# Side-chain preferences at a loop and helix of a DUF397 protein

A proline, followed in its loop by a glutamate, a serine and an aspartate, marks this site on a DUF397 domain-containing protein from Streptomyces. The site also takes in the preceding strand and a helix of mixed charged and nonpolar residues.

Target sequence: MGYTFIGKDPESDVNGCPAVWVGDDRRLLVQGRRAGDDVQARTVADSPRAEDETLIVLEPRMIPLLKEAIRVAESG

The starting design, an 80-residue minibinder: SEEREFRAVREGIEELAKLLKERYPGVSDEELRNAAQHIMWRVYYAVIGGSEGAAEILKKRLSPEDYELVKRIYLEKLAQ

In silico complex, binder last:
Amino acid sequence: MGYTFIGKDPESDVNGCPAVWVGDDRRLLVQGRRAGDDVQARTVADSPRAEDETLIVLEPRMIPLLKEAIRVAESG
Amino acid sequence: SEEREFRAVREGIEELAKLLKERYPGVSDEELRNAAQHIMWRVYYAVIGGSEGAAEILKKRLSPEDYELVKRIYLEKLAQ
Repeated sequence: MGYTFIGKDPESDVNGCPAVWVGDDRRLLVQGRRAGDDVQARTVADSPRAEDETLIVLEPRMIPLLKEAIRVAESG
Repeated sequence: SEEREFRAVREGIEELAKLLKERYPGVSDEELRNAAQHIMWRVYYAVIGGSEGAAEILKKRLSPEDYELVKRIYLEKLAQ
């Protein structure tokens, strides 16, 4: 299965920065920072997480890349 | 409009990848497209979003001549 790279945090010049891909099966792959314990605790009541799930945070500047990823996924 | 701005990125990626292939014919199409993808999205952020960070990375990675080239590619696509 292949993945189309959409983009990564335009202000990062290092490894481990937020990034987005779209798979051939139209799934979205999102790389981001793990949310801090405070945010995790505040959101668990809305949607408890399984052991193999985590919460990630994307900065607002990632929004254009997310929009493009959605356009690509919907165009498949 | 956002639609035009994103279209300009996509068309700019295609044009830049072709120019990169002329410069680096031994590099795979996938690698060249990925490079063009990084560059043109940063151009979008620098030109449309006012991102100093994106502009600084472009200036660090590209010669002044190439920095102006990639901005021109984007702006020409945006104007269409």

Every structure and every effect on binding described here was predicted by computation rather than measured. Each variant was compared with its parent, the best design up to that point.

## The target's helix and strand

Swapping phenylalanine 6 to valine, in the binder's first helix, gave a predicted loss. The ring had rested against Pro64 and Lys67 of the target's helix. Valine may be too short to cover that surface, but the variant could not be placed reliably, so its contacts were unknown.

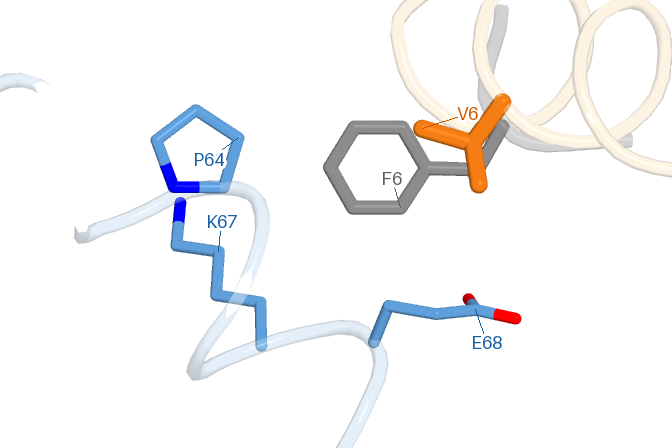
Phenylalanine 6 to valine, with the old side chain gray, the new one orange, and target Pro64, Lys67 and Glu68 blue. Each close-up shows one of several predicted models, with close polar atoms joined by dashes; the description keeps to bonds found in a majority of the models.

Changing glutamine 37 to asparagine, in the second helix, ranked better and gave a new parent. The shorter amide still lay against target Phe5 and hydrogen-bonded to the Ile6 backbone, but gave up the bond to the Phe5 backbone and the packing on Ile6. Binder Trp41 gained its own bond to the Ile6 backbone, suggesting that the helix sat more snugly along the strand.

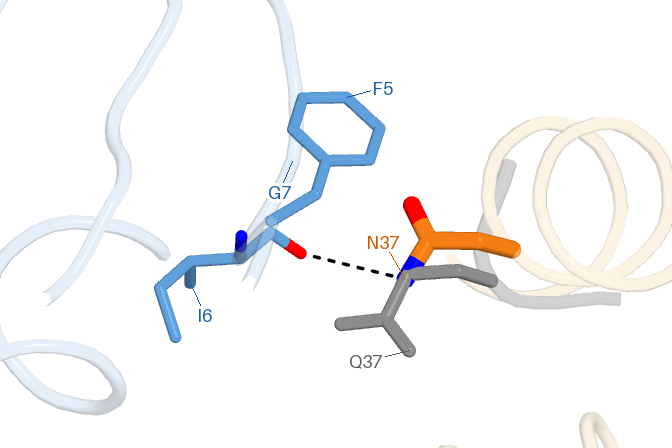
Glutamine 37 to asparagine, beside target Phe5, Ile6 and Gly7.

Further along that helix, isoleucine 48 to methionine left the ranking about level and was not kept. Neither side chain made lasting contact with the target.

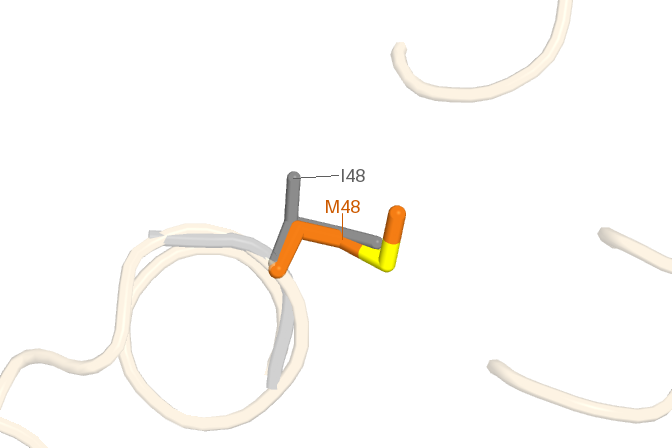
Isoleucine 48 to methionine, with no target residue near enough to draw.

Tryptophan 41 to valine, also in the second helix, made the design far less likely to bind, by the model. The indole had bonded to the backbone of target Ile6 while leaning on Leu65 and Glu68. No dependable pose emerged for the variant, but valine probably failed to span strand and helix, being small and without a side-chain donor.

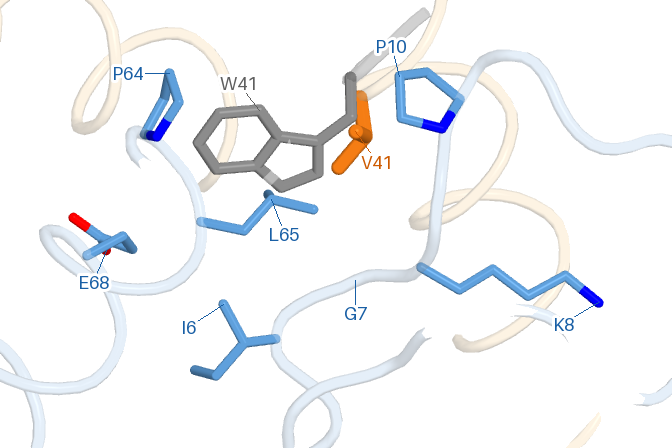
Tryptophan 41 to valine, among target residues including Ile6, Leu65 and Glu68.

One turn back, histidine 38 to threonine was favored by the calculation and carried forward. Threonine stayed against target Lys8 and let go of Phe5. Meanwhile, binder Arg42 gained a salt bridge to target Asp13, and binder Ala54 settled onto target Pro10. The smaller residue may have allowed a closer approach to the loop.

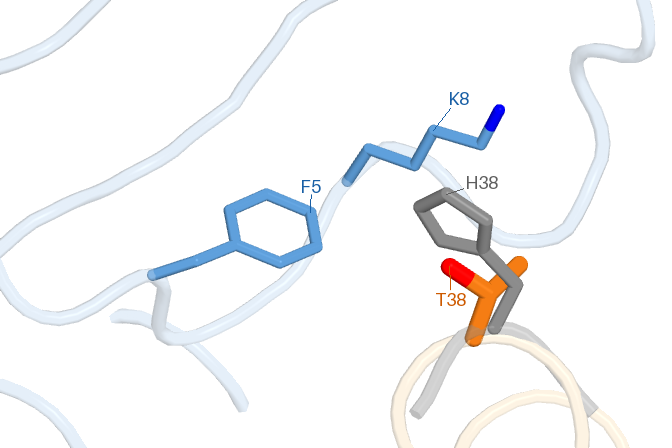
Histidine 38 to threonine, next to target Phe5 and Lys8.

## The proline and the charges on loop and helix

In the binder's third helix, alanine 54 to tyrosine brought a large predicted loss. Tyrosine kept the contact with target Pro10 and added packing and a hydrogen bond to Glu11, while binder Trp41 reached target Pro64. However, binder Tyr45 came off target Arg61, and binder Arg10 off target Arg71. The bulky ring plausibly won its local contacts at the expense of the wider fit.

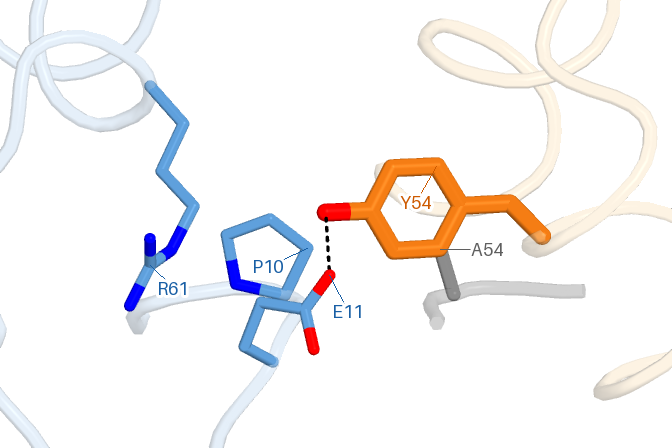
Alanine 54 to tyrosine, with target Pro10, Glu11 and Arg61.

Arginine 42 to glutamine, in the second helix, ranked worse. Though near target Lys8, a like charge, arginine had lain on Pro10, bonded to the backbones of Pro10 and Ser12, and paired with Asp13. Glutamine held only the Pro10 interactions, and binder Ala54 slipped off that proline. The shorter, neutral side chain apparently could not engage as much of the loop.

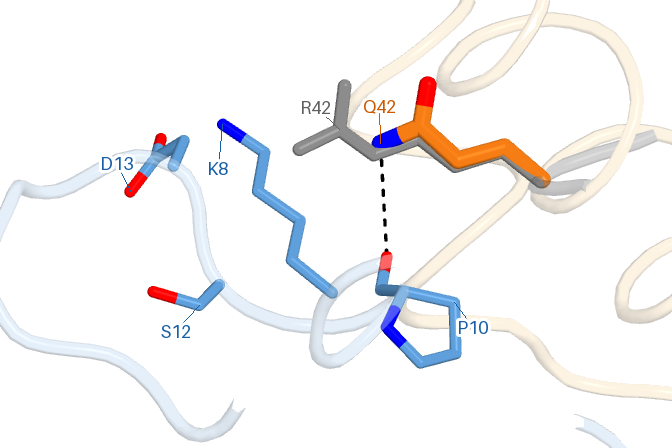
Arginine 42 to glutamine, facing target Lys8, Pro10, Ser12 and Asp13.

The calculation disfavored arginine 10 to aspartate, in the first helix. Arginine had formed a salt bridge with target Glu68 while lying against Arg71. Aspartate reversed this, pairing with Arg71 and bringing a negative charge near Glu68. Binder Trp41 also lost its bond to target Ile6, so either repulsion or a shift in seating could have been responsible.

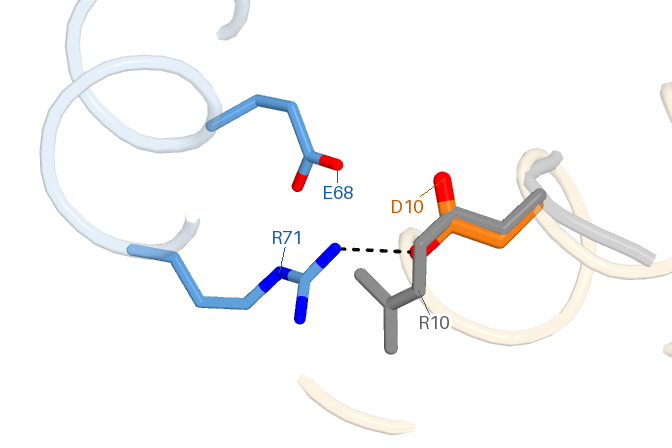
Arginine 10 to aspartate, near target Glu68 and Arg71.

With arginine 42 to lysine, the design ranked far worse. Lysine preserved the packing on target Pro10 and the backbone bonds to Pro10 and Ser12, but the Asp13 salt bridge disappeared, as did the bond from binder Trp41 to target Ile6. Positive charge alone seemed no substitute for arginine's flat, branched guanidinium group.

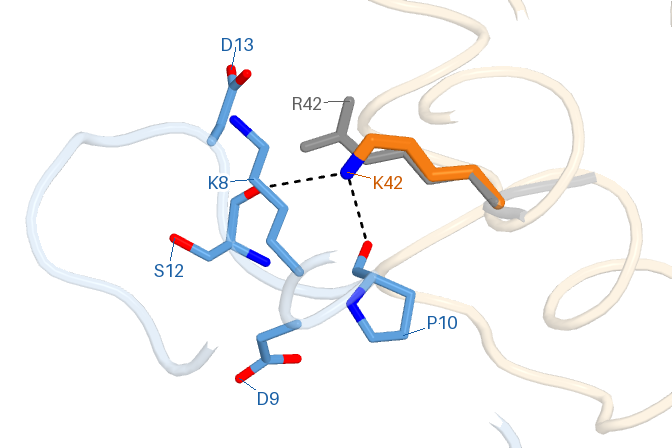
Arginine 42 to lysine, with target Lys8, Asp9, Pro10, Ser12 and Asp13.

## The acidic stretch of the loop

Glycine 53 to lysine, in the third helix, produced a predicted gain, and this variant became the parent. Glycine had only grazed target Glu11, whereas lysine lay against it. Added surface and a positive charge near an acidic loop may both have helped, although no salt bridge to Glu11 appeared. The gain came despite binder Arg42 losing its bridge to target Asp13 and binder Ala54 easing off target Pro10.

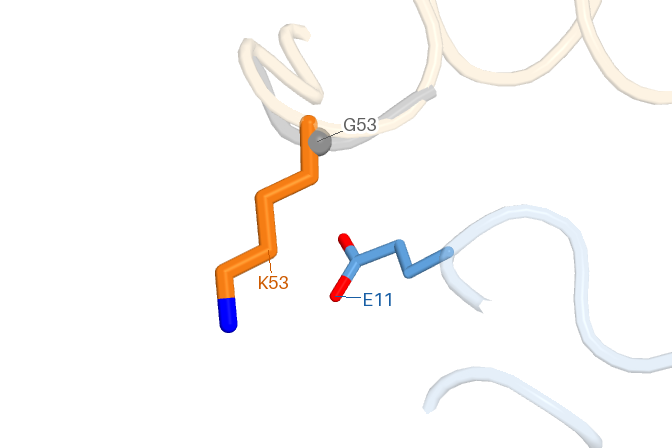
Glycine 53 to lysine, alongside target Glu11.

On this parent, arginine 42 to glutamine was again disfavored. Glutamine retained the interactions with target Pro10 but missed the Ser12 backbone, and binder Arg61 lost its salt bridge to target Asp13. Since Arg42 had no bridge of its own here, its advantage probably went beyond charge pairing.

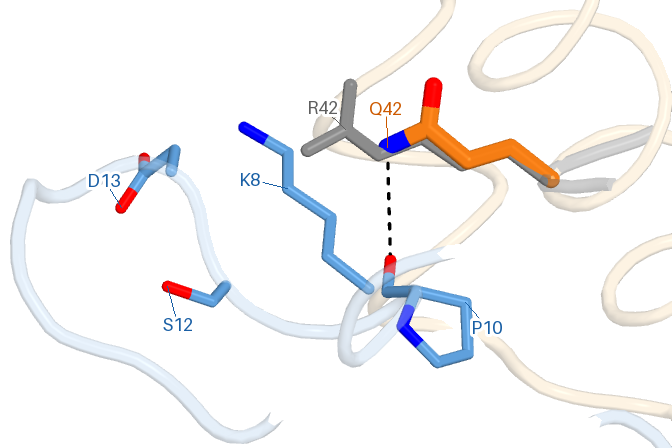
Arginine 42 to glutamine, shown with target Lys8, Pro10, Ser12 and Asp13.

Serine 51 to tyrosine, in the loop between the binder's second and third helices, made binding less likely, by the model. A hydrogen bond to target Glu11 was exchanged for packing against target Arg61. The small hydroxyl was presumably better placed to meet the carboxylate.

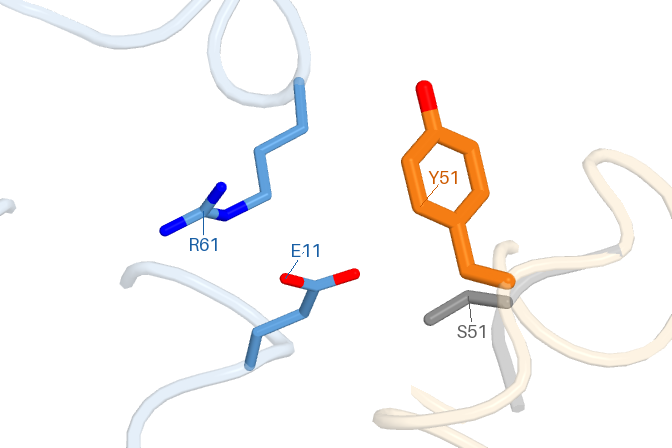
Serine 51 to tyrosine, near target Glu11 and Arg61.

In the third helix, lysine 60 to arginine made no appreciable difference to the prediction, so lysine stayed. Both residues formed a salt bridge with target Asp13, and either cation seemed adequate.

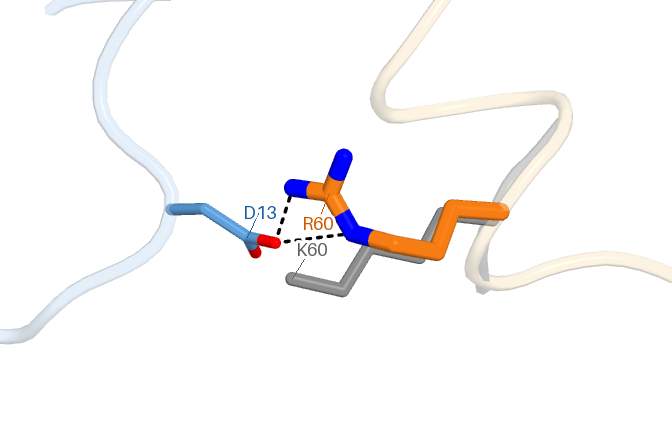
Lysine 60 to arginine, opposite target Asp13.

## The contact face of the binder's second helix

Tryptophan 41 to valine, repeated on the current parent, ranked worse. Valine still touched target Leu65 but reached neither Glu68 nor the Ile6 backbone. Binder Phe6, Asn37 and Arg42 picked up contacts with target Leu65, Phe5 and Asp13, respectively, while the first helix lost packing on target Lys67 and Arg71. This resettling apparently could not make up for the indole.

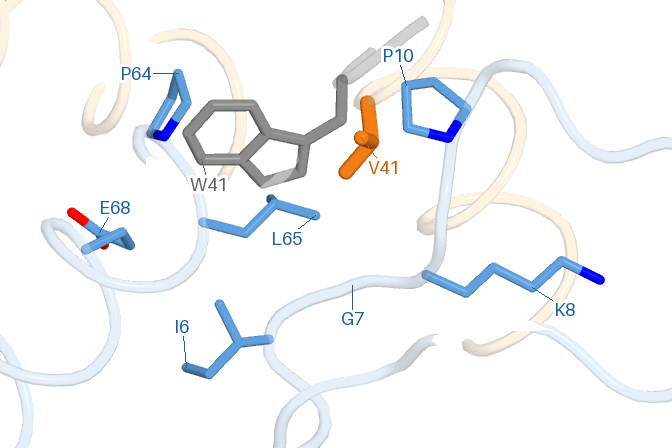
Tryptophan 41 to valine, with target residues including Ile6, Pro64, Leu65 and Glu68.

Arginine 42 to histidine was strongly disfavored by the calculation. Like glutamine, histidine kept the packing and backbone bond at target Pro10 and lost the bond to Ser12. The contacts did not explain why it fared so much worse.

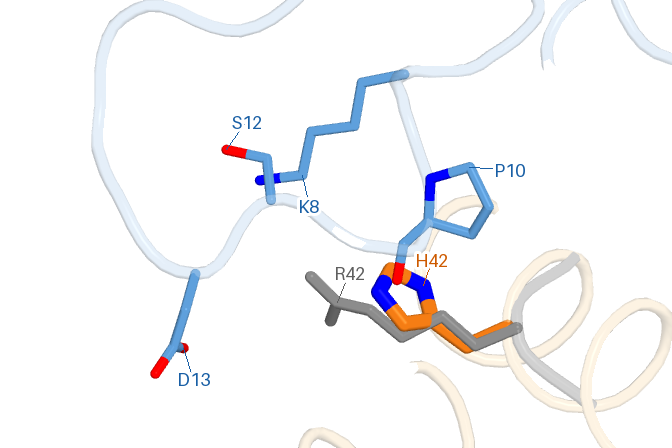
Arginine 42 to histidine, beside target Lys8, Pro10, Ser12 and Asp13.

Tyrosine 45 to aspartate ranked about even with the parent and was not adopted. Tyrosine had covered target Pro10, Arg61 and Pro64 and bonded to the backbone of that arginine. Aspartate touched only Pro10 and sat near the like charge of target Glu11. Binder Trp41 gained contact with target Pro64, perhaps compensating in part, but the tolerance was otherwise unexplained.

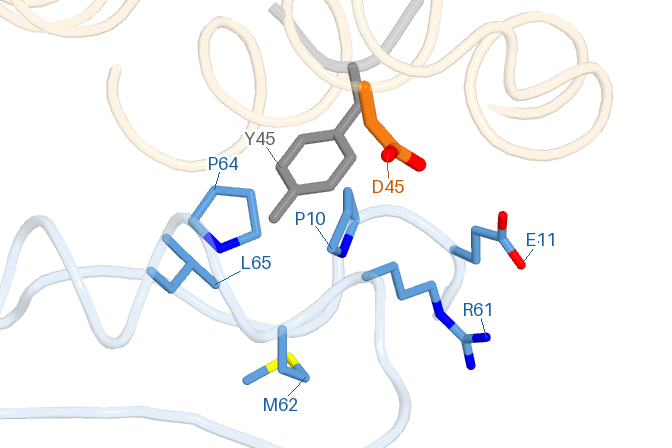
Tyrosine 45 to aspartate, among target residues including Pro10, Glu11, Arg61 and Pro64.

## The binder's flanking helices

Arginine 10 to alanine, in the first helix, was neutral by the model, and the parent stood. Alanine made no steady contact, giving up the salt bridge to target Glu68 and the approach to Arg71. Arginine's attraction and repulsion may have roughly cancelled. The earlier aspartate thus probably suffered from what it introduced, more than from the missing arginine.

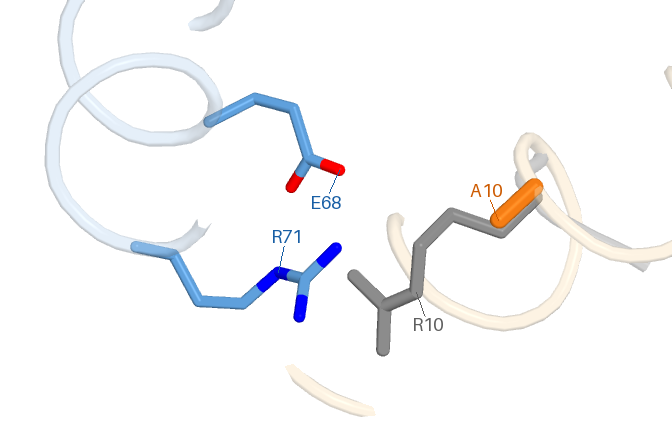
Arginine 10 to alanine, with target Glu68 and Arg71.

A predicted loss followed the swap of isoleucine 57 to lysine, in the third helix. Isoleucine had nestled against target Glu11, Ser12 and Asp13. Lysine added a salt bridge to Asp13 but no longer touched Ser12, which suggested that a branched, nonpolar shape was worth more here than another charge.

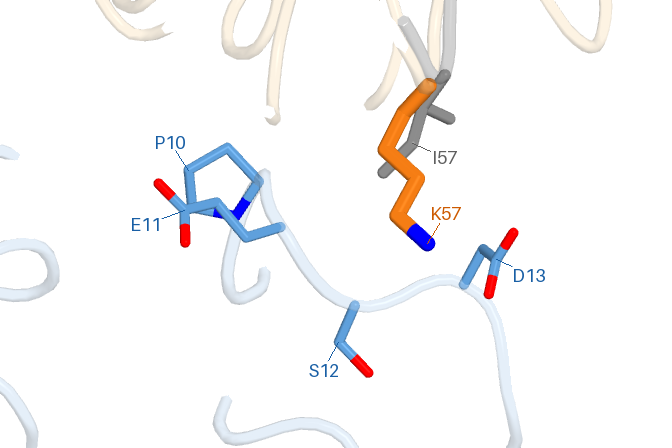
Isoleucine 57 to lysine, along target Pro10, Glu11, Ser12 and Asp13.

In the same helix, alanine 54 to serine left the ranking essentially unchanged and was set aside. Alanine only brushed target Pro10 and Glu11, while serine bonded to the Pro10 backbone. That bond may merely have repaid the cost of taking a hydroxyl out of water.

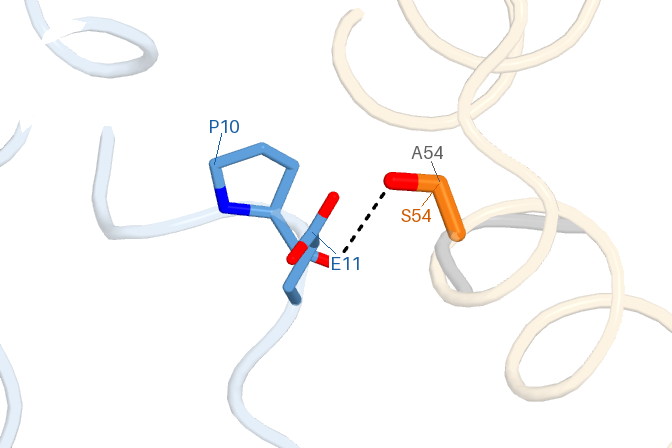
Alanine 54 to serine, next to target Pro10 and Glu11.

## The interface as a whole

The best design combined glutamine 37 to asparagine, histidine 38 to threonine and glycine 53 to lysine. It ranked far better than the start, and its interface was predicted with confidence.

Its sequence: SEEREFRAVREGIEELAKLLKERYPGVSDEELRNAANTIMWRVYYAVIGGSEKAAEILKKRLSPEDYELVKRIYLEKLAQ

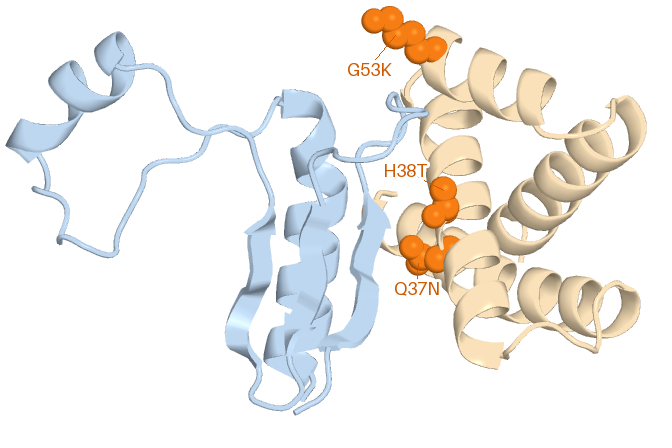
The final complex, with the target pale blue, the binder pale orange, and side chains that differ from the start as orange spheres.

The predictions favored a binder anchored by tryptophan at 41, spanning the target's strand and helix, and arginine at 42, bonding to the loop backbone at Pro10 and Ser12. Around these, they preferred an aromatic ring at binder position 6 and compact polar residues at 37 and 38. Against the acidic loop, they favored serine at 51, lysine at 53 and isoleucine at 57, with either lysine or arginine at 60. Binder positions 45 and 48 each tolerated the one swap tried, 10 accepted alanine, and 54 accepted serine.

By the model, the things to avoid were shrinking binder Phe6 or Trp41, replacing Arg42 even with another cation, putting a bulky ring at 51 or 54, and introducing an acid at 10 or a lysine at 57.